The site on this winged helix-turn-helix transcriptional regulator from Bacteroidota posed a problem of mixed chemistry. Its largely helical surface interspersed methionines and other nonpolar side chains with lysines, arginines and acids, so a binder had to cover greasy patches while accommodating the charges beside them. All structures were computed, and each effect reported here reflects a model's assessment of the predicted interface rather than a measurement.

Target sequence: MKSNGRDLDYYLMPWLGKTMKYIDYFMADGLRDHDIDLTKTQMIMLFRLKMADGQPQNNLAYITNRDKASLARLLTTMENKNLVARIPSKEDGRVNLIYITKHGEEMMENAKPILVKLMDEMQAGLSREDIETVTKVLKKIQENIKTEELVALETK

Starting 68-residue minibinder: PPLTAYEQNLKELSGGVSFGDLLWTFMQYRAWEDIVANGEDLSPETREFYKEILGMTDEELEELIAAH

This is the structural model for those sequences.
Amino acid sequence: MKSNGRDLDYYLMPWLGKTMKYIDYFMADGLRDHDIDLTKTQMIMLFRLKMADGQPQNNLAYITNRDKASLARLLTTMENKNLVARIPSKEDGRVNLIYITKHGEEMMENAKPILVKLMDEMQAGLSREDIETVTKVLKKIQENIKTEELVALETK
Amino acid sequence: PPLTAYEQNLKELSGGVSFGDLLWTFMQYRAWEDIVANGEDLSPETREFYKEILGMTDEELEELIAAH
């Protein structure tokens, strides 16, 4: 008897959700095991600043999807670790511009090969065909659920 | 008044980033790095892929290439 006409193994999203939870623990352990003294949020900030340095602090709240209080705490922590510097804007001294430091760049450069290594470990045993097929499937899922609002959030 | 279920679900989405967000950002950074280093030599397929993951228009990509 088929009330809905679908088997439990028809749905993909439960597997994707479970996989992401495993990735969370794998990444946290992998960074610790390689002595990377950066949180995921700190690494995101450093990569963003490397792509576009000297941004107003308020722009970073928008880009990192954080409220202003949460961003202020993040930036204070990163300043204390000498990863970033806050410099008053010459155009408006009430506005702080955020720059990656030399030490922040060094920490980021040390983390990059570890991130590649951890991604390679997660994909061990997958063929190029497997990767291409799964990527196409995930893109189709994104297309099925995308709205103008979701696209705007991604590009900001 | 108490939050609707919808409002509660949206509230629970807020608050930080995942490792998925880190890996996505890292892929974007690697694409940006390749554009800065090799932009004039990128294949059409690679240019389309980089535009997609960076959320760039053709004009924005050309501006980034020209700046470096």

The binder's second helix initially supplied most of the contacts. Each design was made from, and compared with, the best so far, called the parent sequence. All mutations were in the binder.

## Design 1

K11A+R47K left the calculated outcome essentially unchanged. Binder positions 11 (helix 1) and 47 (helix 3) lacked persistent target contacts before and after, consistent with their tolerating these changes. The starting sequence remained the parent.

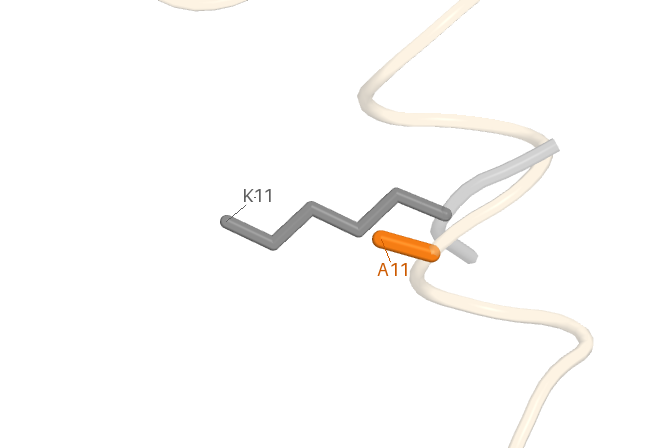
K11A, with no target residue near enough to draw; close-ups show old side chains in gray, new ones in orange and target residues in blue. The close-ups each come from a single predicted structure, whose polar contacts are dashed; the discussion ignores those that don't recur across predictions.

## Design 2

K11A+V17P was favored by the calculation. In the loop before helix 2, V17 had rested against target K40, T41 and I44. Proline kept the latter two contacts and made a backbone hydrogen bond to K40, while binder Y6 gained packing on target A28 and D29 and a hydrogen bond to D29. A11 remained uninvolved, so a reseated loop was the likelier cause, though V17P was not tested alone. Both mutations were carried forward.

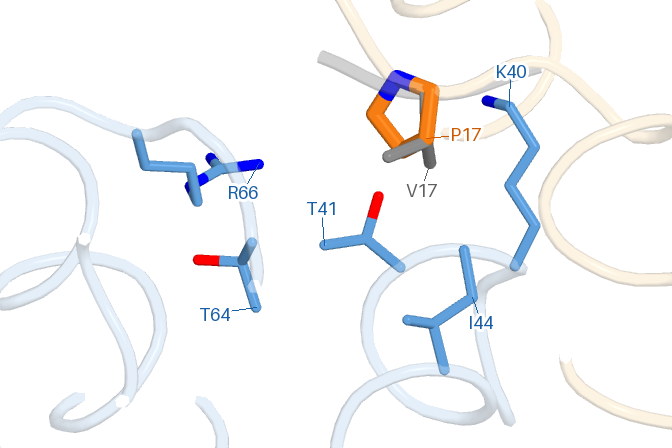
V17P with target K40, T41, I44, T64 and R66.

## Design 3

The calculation strongly disfavored L22I+F26M. In helix 2, L22 had lain against target K40, M43, I44 and F47, and F26 against F47, K112, L115, V116 and M119. The variant could not be placed reliably on the target. Both replacements were hydrophobic, suggesting that shape mattered at one or both positions.

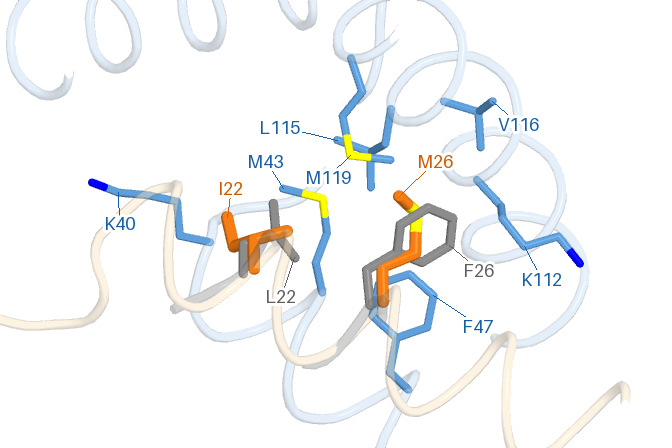
F26M and L22I with target K40, M43, F47, K112, L115, V116 and M119.

## Design 4

E12Q+E33D was disfavored. In helix 1, E12 had formed a salt bridge with target K40 and a hydrogen bond to T41; neutral glutamine kept neither. In helix 2, the shorter D33 escaped the like charge of target E109 but lost the salt bridge to K112. Binder Y6 also left target A28 and D29. Either lost ion pair could have contributed.

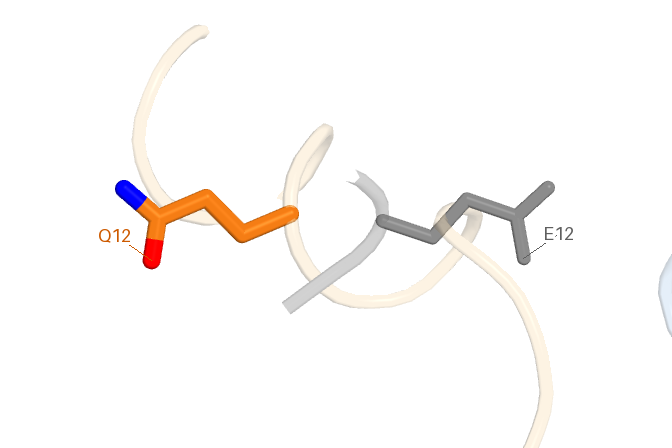
E12Q, with the old binder laid onto the new pose and no target residue within drawing range.

## Design 5

Y6F+D21R also fared worse than the parent sequence. Y6, in helix 1, had packed on target A28, D29 and R32 and hydrogen-bonded to the last two. Phenylalanine, lacking the hydroxyl, held no lasting contact, and binder E12 lost its partners too. In helix 2, R21 packed on target I44, which aspartate had only grazed, and hydrogen-bonded to the I63 backbone. These gains apparently did not offset a loosened helix 1.

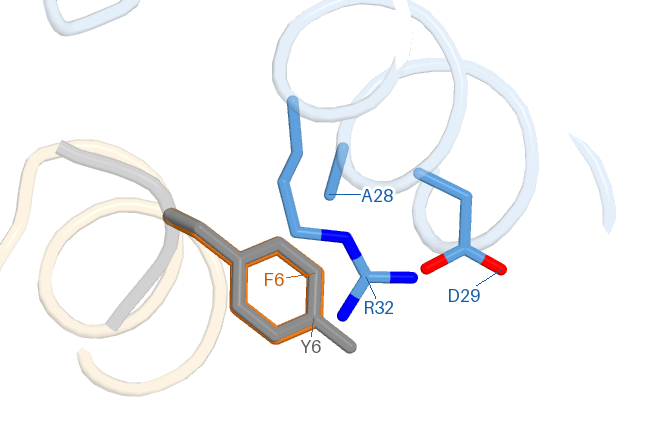
Y6F with target A28, D29 and R32.

## Design 6

The calculation disfavored F19H+Y29W, both in helix 2. F19 had contacted target D24, M27, A28, L31 and K40. The smaller, more polar histidine hydrogen-bonded to D24 but gave up A28 and L31. W29 kept tyrosine's contacts with target F47, K50, M51 and K112 and added M108 and E109. However, binder R30 approached the like-charged K112 and Y6 lost contacts, leaving several possible causes.

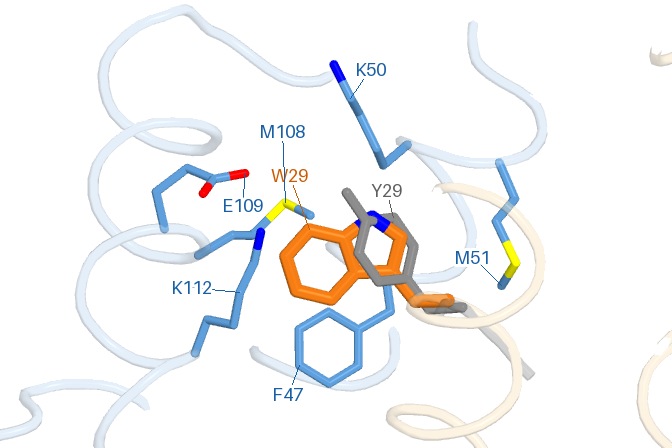
Y29W with target F47, K50, M51, M108, E109 and K112.

## Design 7

L13M+F26L was disfavored. Loop residue L13 had covered target D24 and Y25, whereas methionine settled on neither. L26 still reached target F47, K112 and L115, but no longer V116 or M119, and binder F19 lost its backbone hydrogen bond to D24. Reduced coverage at either mutated position could have explained the result.

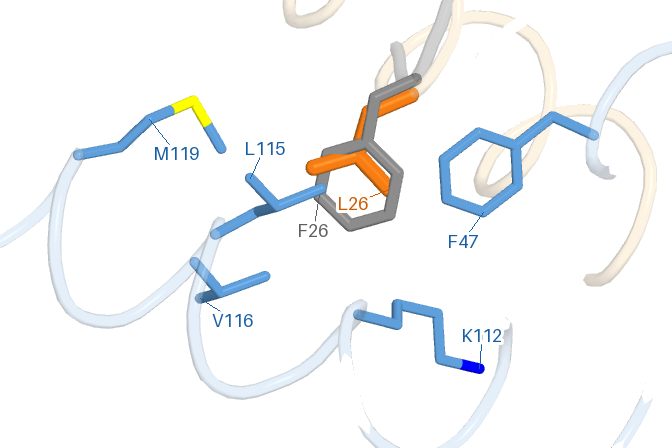
F26L with target F47, K112, L115, V116 and M119.

## Design 8

M27K+F49L was favored by the calculation, and both mutations entered the parent sequence. Neither binder position 27 (helix 2) nor 49 (helix 3) steadily touched the target in either form. Binder Y29 gained packing on target M108, perhaps through a shift within the binder, but the contacts offered no direct explanation.

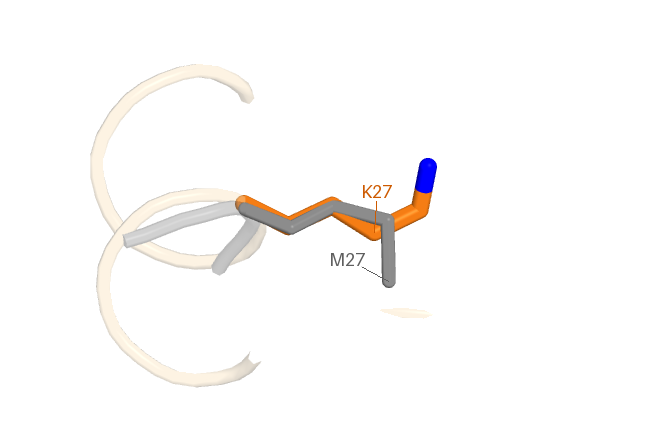
Binder M27K, with no target residue close enough to show.

## Design 9

D41K+M56F made no appreciable difference and was not retained. Neither the charge reversal in helix 2 nor the aromatic ring in the loop after helix 3 created a stable target contact, and the original residues had made none.

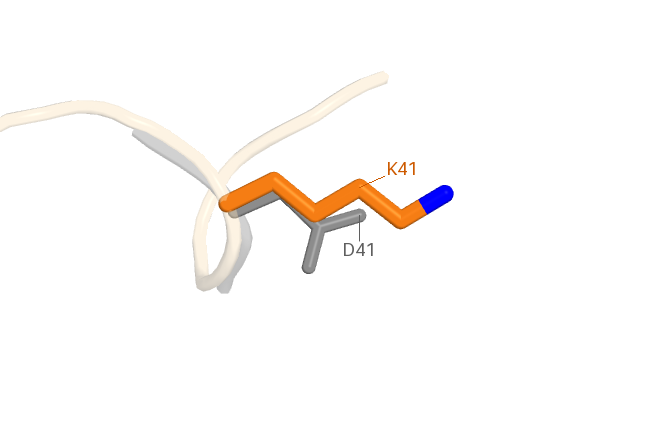
D41K, with no target residue within drawing range.

## Design 10

S14G+M56F was disfavored, although both loop positions stayed out of regular contact with the target. Glycine might have made its loop more flexible, but the contacts did not account for the decline.

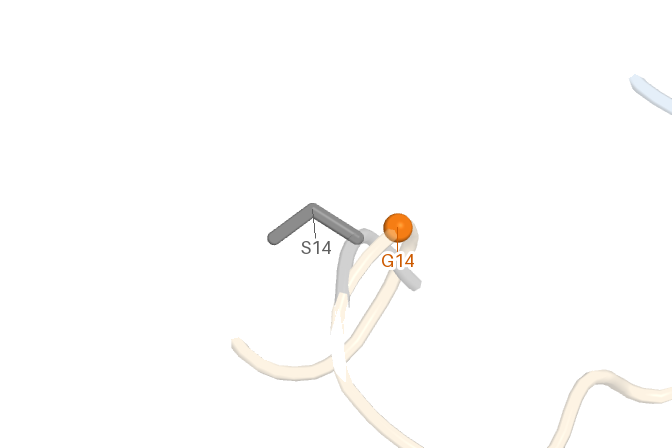
S14G, with no target residue near enough to draw.

## Design 11

The calculation favored S14G+G15N+R47K, which became the parent sequence. None of these positions engaged the target persistently, before or after. Because S14G had just appeared in a disfavored design, its effect seemed to depend on context. Moving the glycine from 15 to 14 might have suited the loop's conformation, but no mutation could be credited individually.

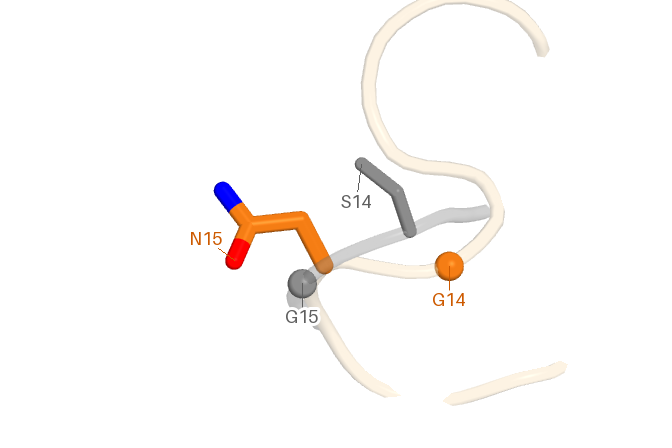
G15N and S14G, with no target residue close enough to show.

## Design 12

Y29Q+E33D was disfavored. Q29 retained target F47 and K50 and hydrogen-bonded to K112, but relinquished M51 and M108, while binder W32 lost K50. This time D33 preserved the K112 salt bridge, so the loss of an aromatic face against the methionines was a plausible cost.

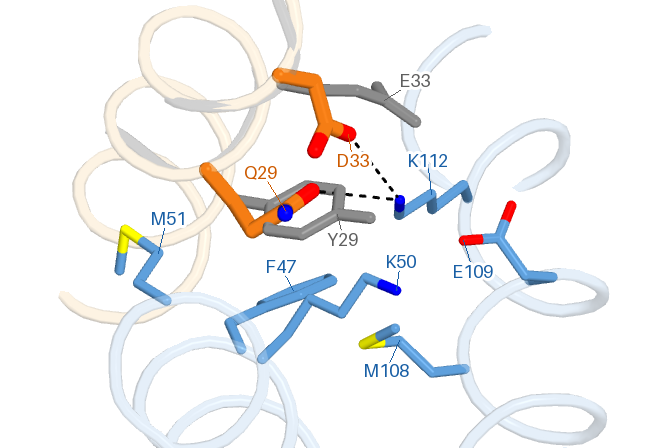
Y29Q and E33D with target F47, K50, M51, M108, E109 and K112.

## Design 13

F19Y+Y29W was heavily disfavored by the calculation. Y19 lost phenylalanine's contact with target L31 and its backbone hydrogen bond to D24, while W29 again extended to target E109. As with histidine, a polar group at 19 seemed ill suited to the nonpolar surface around L31. Both designs also carried W29, however, so the effects could not be separated.

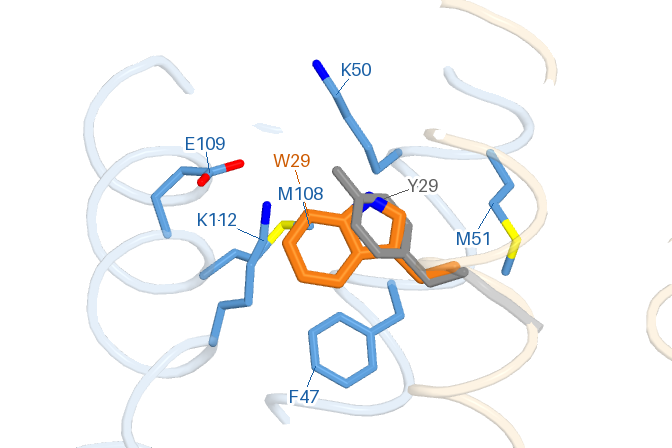
Y29W with target F47, K50, M51, M108, E109 and K112.

## Design 14

L13V+L22Y+E33D fell far below the parent sequence. Y22 kept only target I44, abandoning K40, M43 and F47, and binder P17 lost its packing on T41 and I44. V13 held target D24 and Y25 and added K21, while D33 only brushed K112. Tyrosine's bulky, hydroxyl-tipped ring may have fitted poorly where leucine had sat.

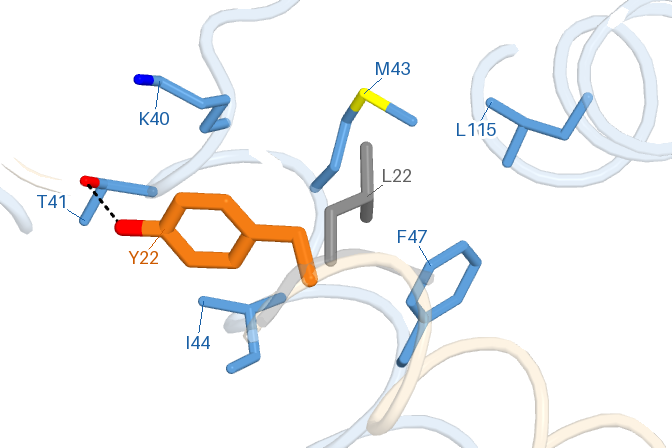
L22Y with target K40, T41, M43, I44, F47 and L115.

## Design 15

The calculation strongly disfavored F19I+L54Q, and no dependable binding arrangement emerged. L54, in helix 3, had only skimmed target M51, whereas F19 had spanned target D24, M27, A28, L31 and K40. Replacing its flat ring with a β-branched side chain was therefore the more probable cause.

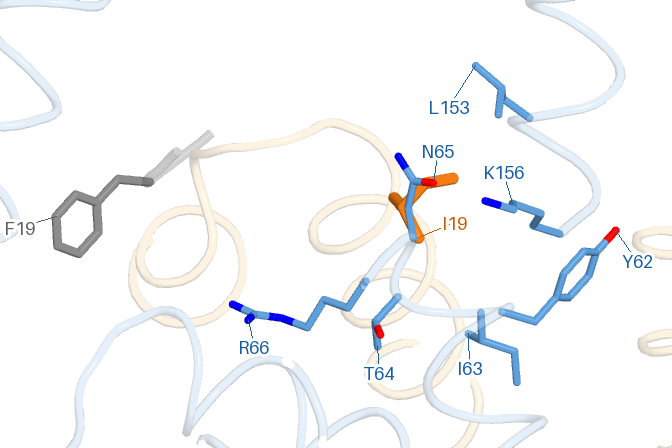
F19I, with the variant laid onto the earlier design's pose, beside target Y62, I63, T64, N65, R66, L153 and K156.

## Design 16

L22F+E33D was disfavored. F22 kept all of leucine's partners and added target M27 and L115, and D33 maintained the K112 salt bridge. Binder E12 gained a salt bridge to target R66, while L13 lost Y25. The broader contacts did not explain the outcome; crowding by the ring or a cost from D33 remained possible.

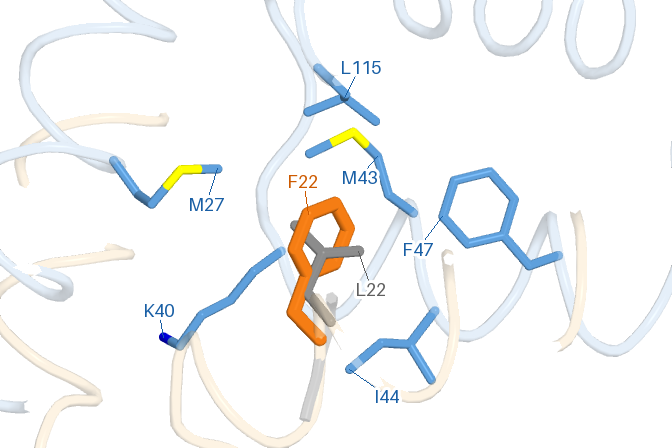
L22F with target M27, K40, M43, I44, F47 and L115.

## Design 17

P17Q+L54V was neither favored nor disfavored, and the parent sequence stood. Q17 preserved the backbone hydrogen bond to target K40 without proline's packing on T41 and I44. V54 lost a marginal contact with target M51, and binder E52 lost its salt bridge to K139, while A5 and L23 gained packing on target T39 and M27, respectively. The backbone interaction at 17 thus appeared more important than the proline ring.

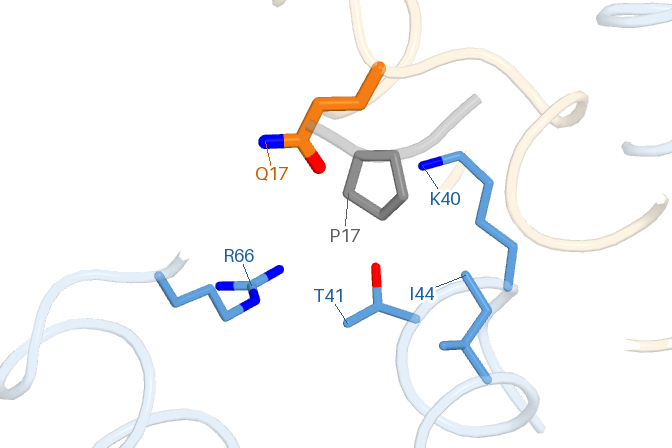
P17Q with target K40, T41, I44 and R66.

## Design 18

E12K+L22A was strongly disfavored. K12 replaced the partner of target K40 with a like charge and lost both that salt bridge and the T41 hydrogen bond. A22 reached only target I44, probably leaving leucine's space unfilled. Binder Y6 also lost its hydrogen bonds to target D29 and R32.

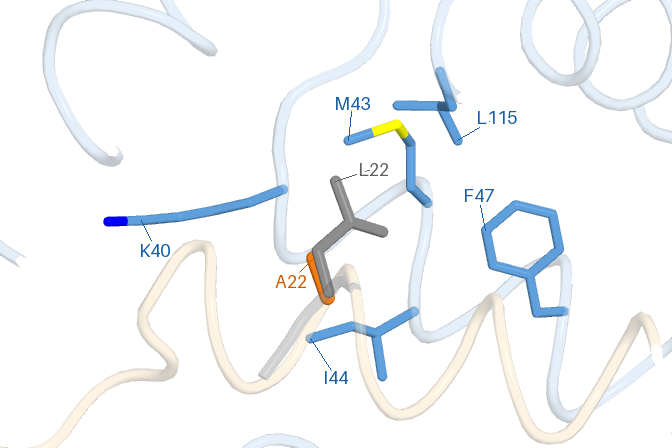
L22A with target K40, M43, I44, F47 and L115.

## Overall outcome

Design 11 was the best overall, carrying K11A+S14G+G15N+V17P+M27K+R47K+F49L. The calculation favored it greatly over the start, and its interface was predicted with confidence.

Final sequence: PPLTAYEQNLAELGNGPSFGDLLWTFKQYRAWEDIVANGEDLSPETKELYKEILGMTDEELEELIAAH

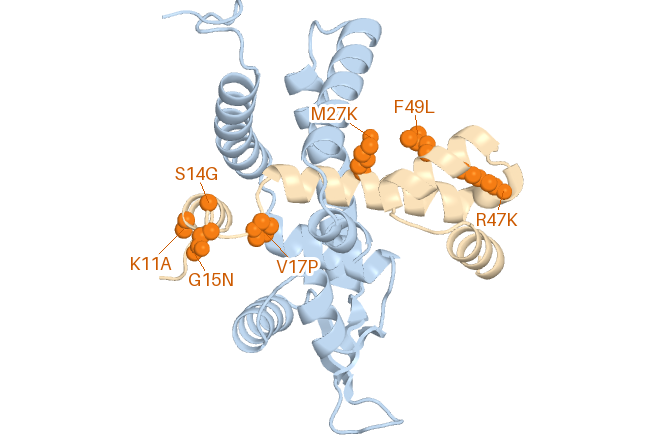
The final complex, with the target in pale blue, the binder in pale orange and side chains differing from the start as orange spheres.

Although mutations were never tested singly, the predictions favored a hydrophobic helix 2 face with closely matched shapes: phenylalanine at 19 against target M27, A28 and L31; leucine at 22 against M43, I44 and F47; phenylalanine at 26 against L115, V116 and M119; and tyrosine at 29 against F47, M51 and M108. Around this face, they favored binder Y6 hydrogen-bonded to target D29 and R32, L13 over D24 and Y25, a backbone hydrogen bond from position 17 to K40, and glutamates at 12 and 33 paired with K40 and K112.

The predictions argued against polar or β-branched replacements at binder position 19, resizing or reshaping the side chains at 22, 26 and 29, removing the hydroxyl at 6 or the acid at 12, and shortening the acid at 33. Extra contacts alone did not ensure better predicted binding. The favored designs preserved these anchors and changed the loop before helix 2 or positions outside the interface.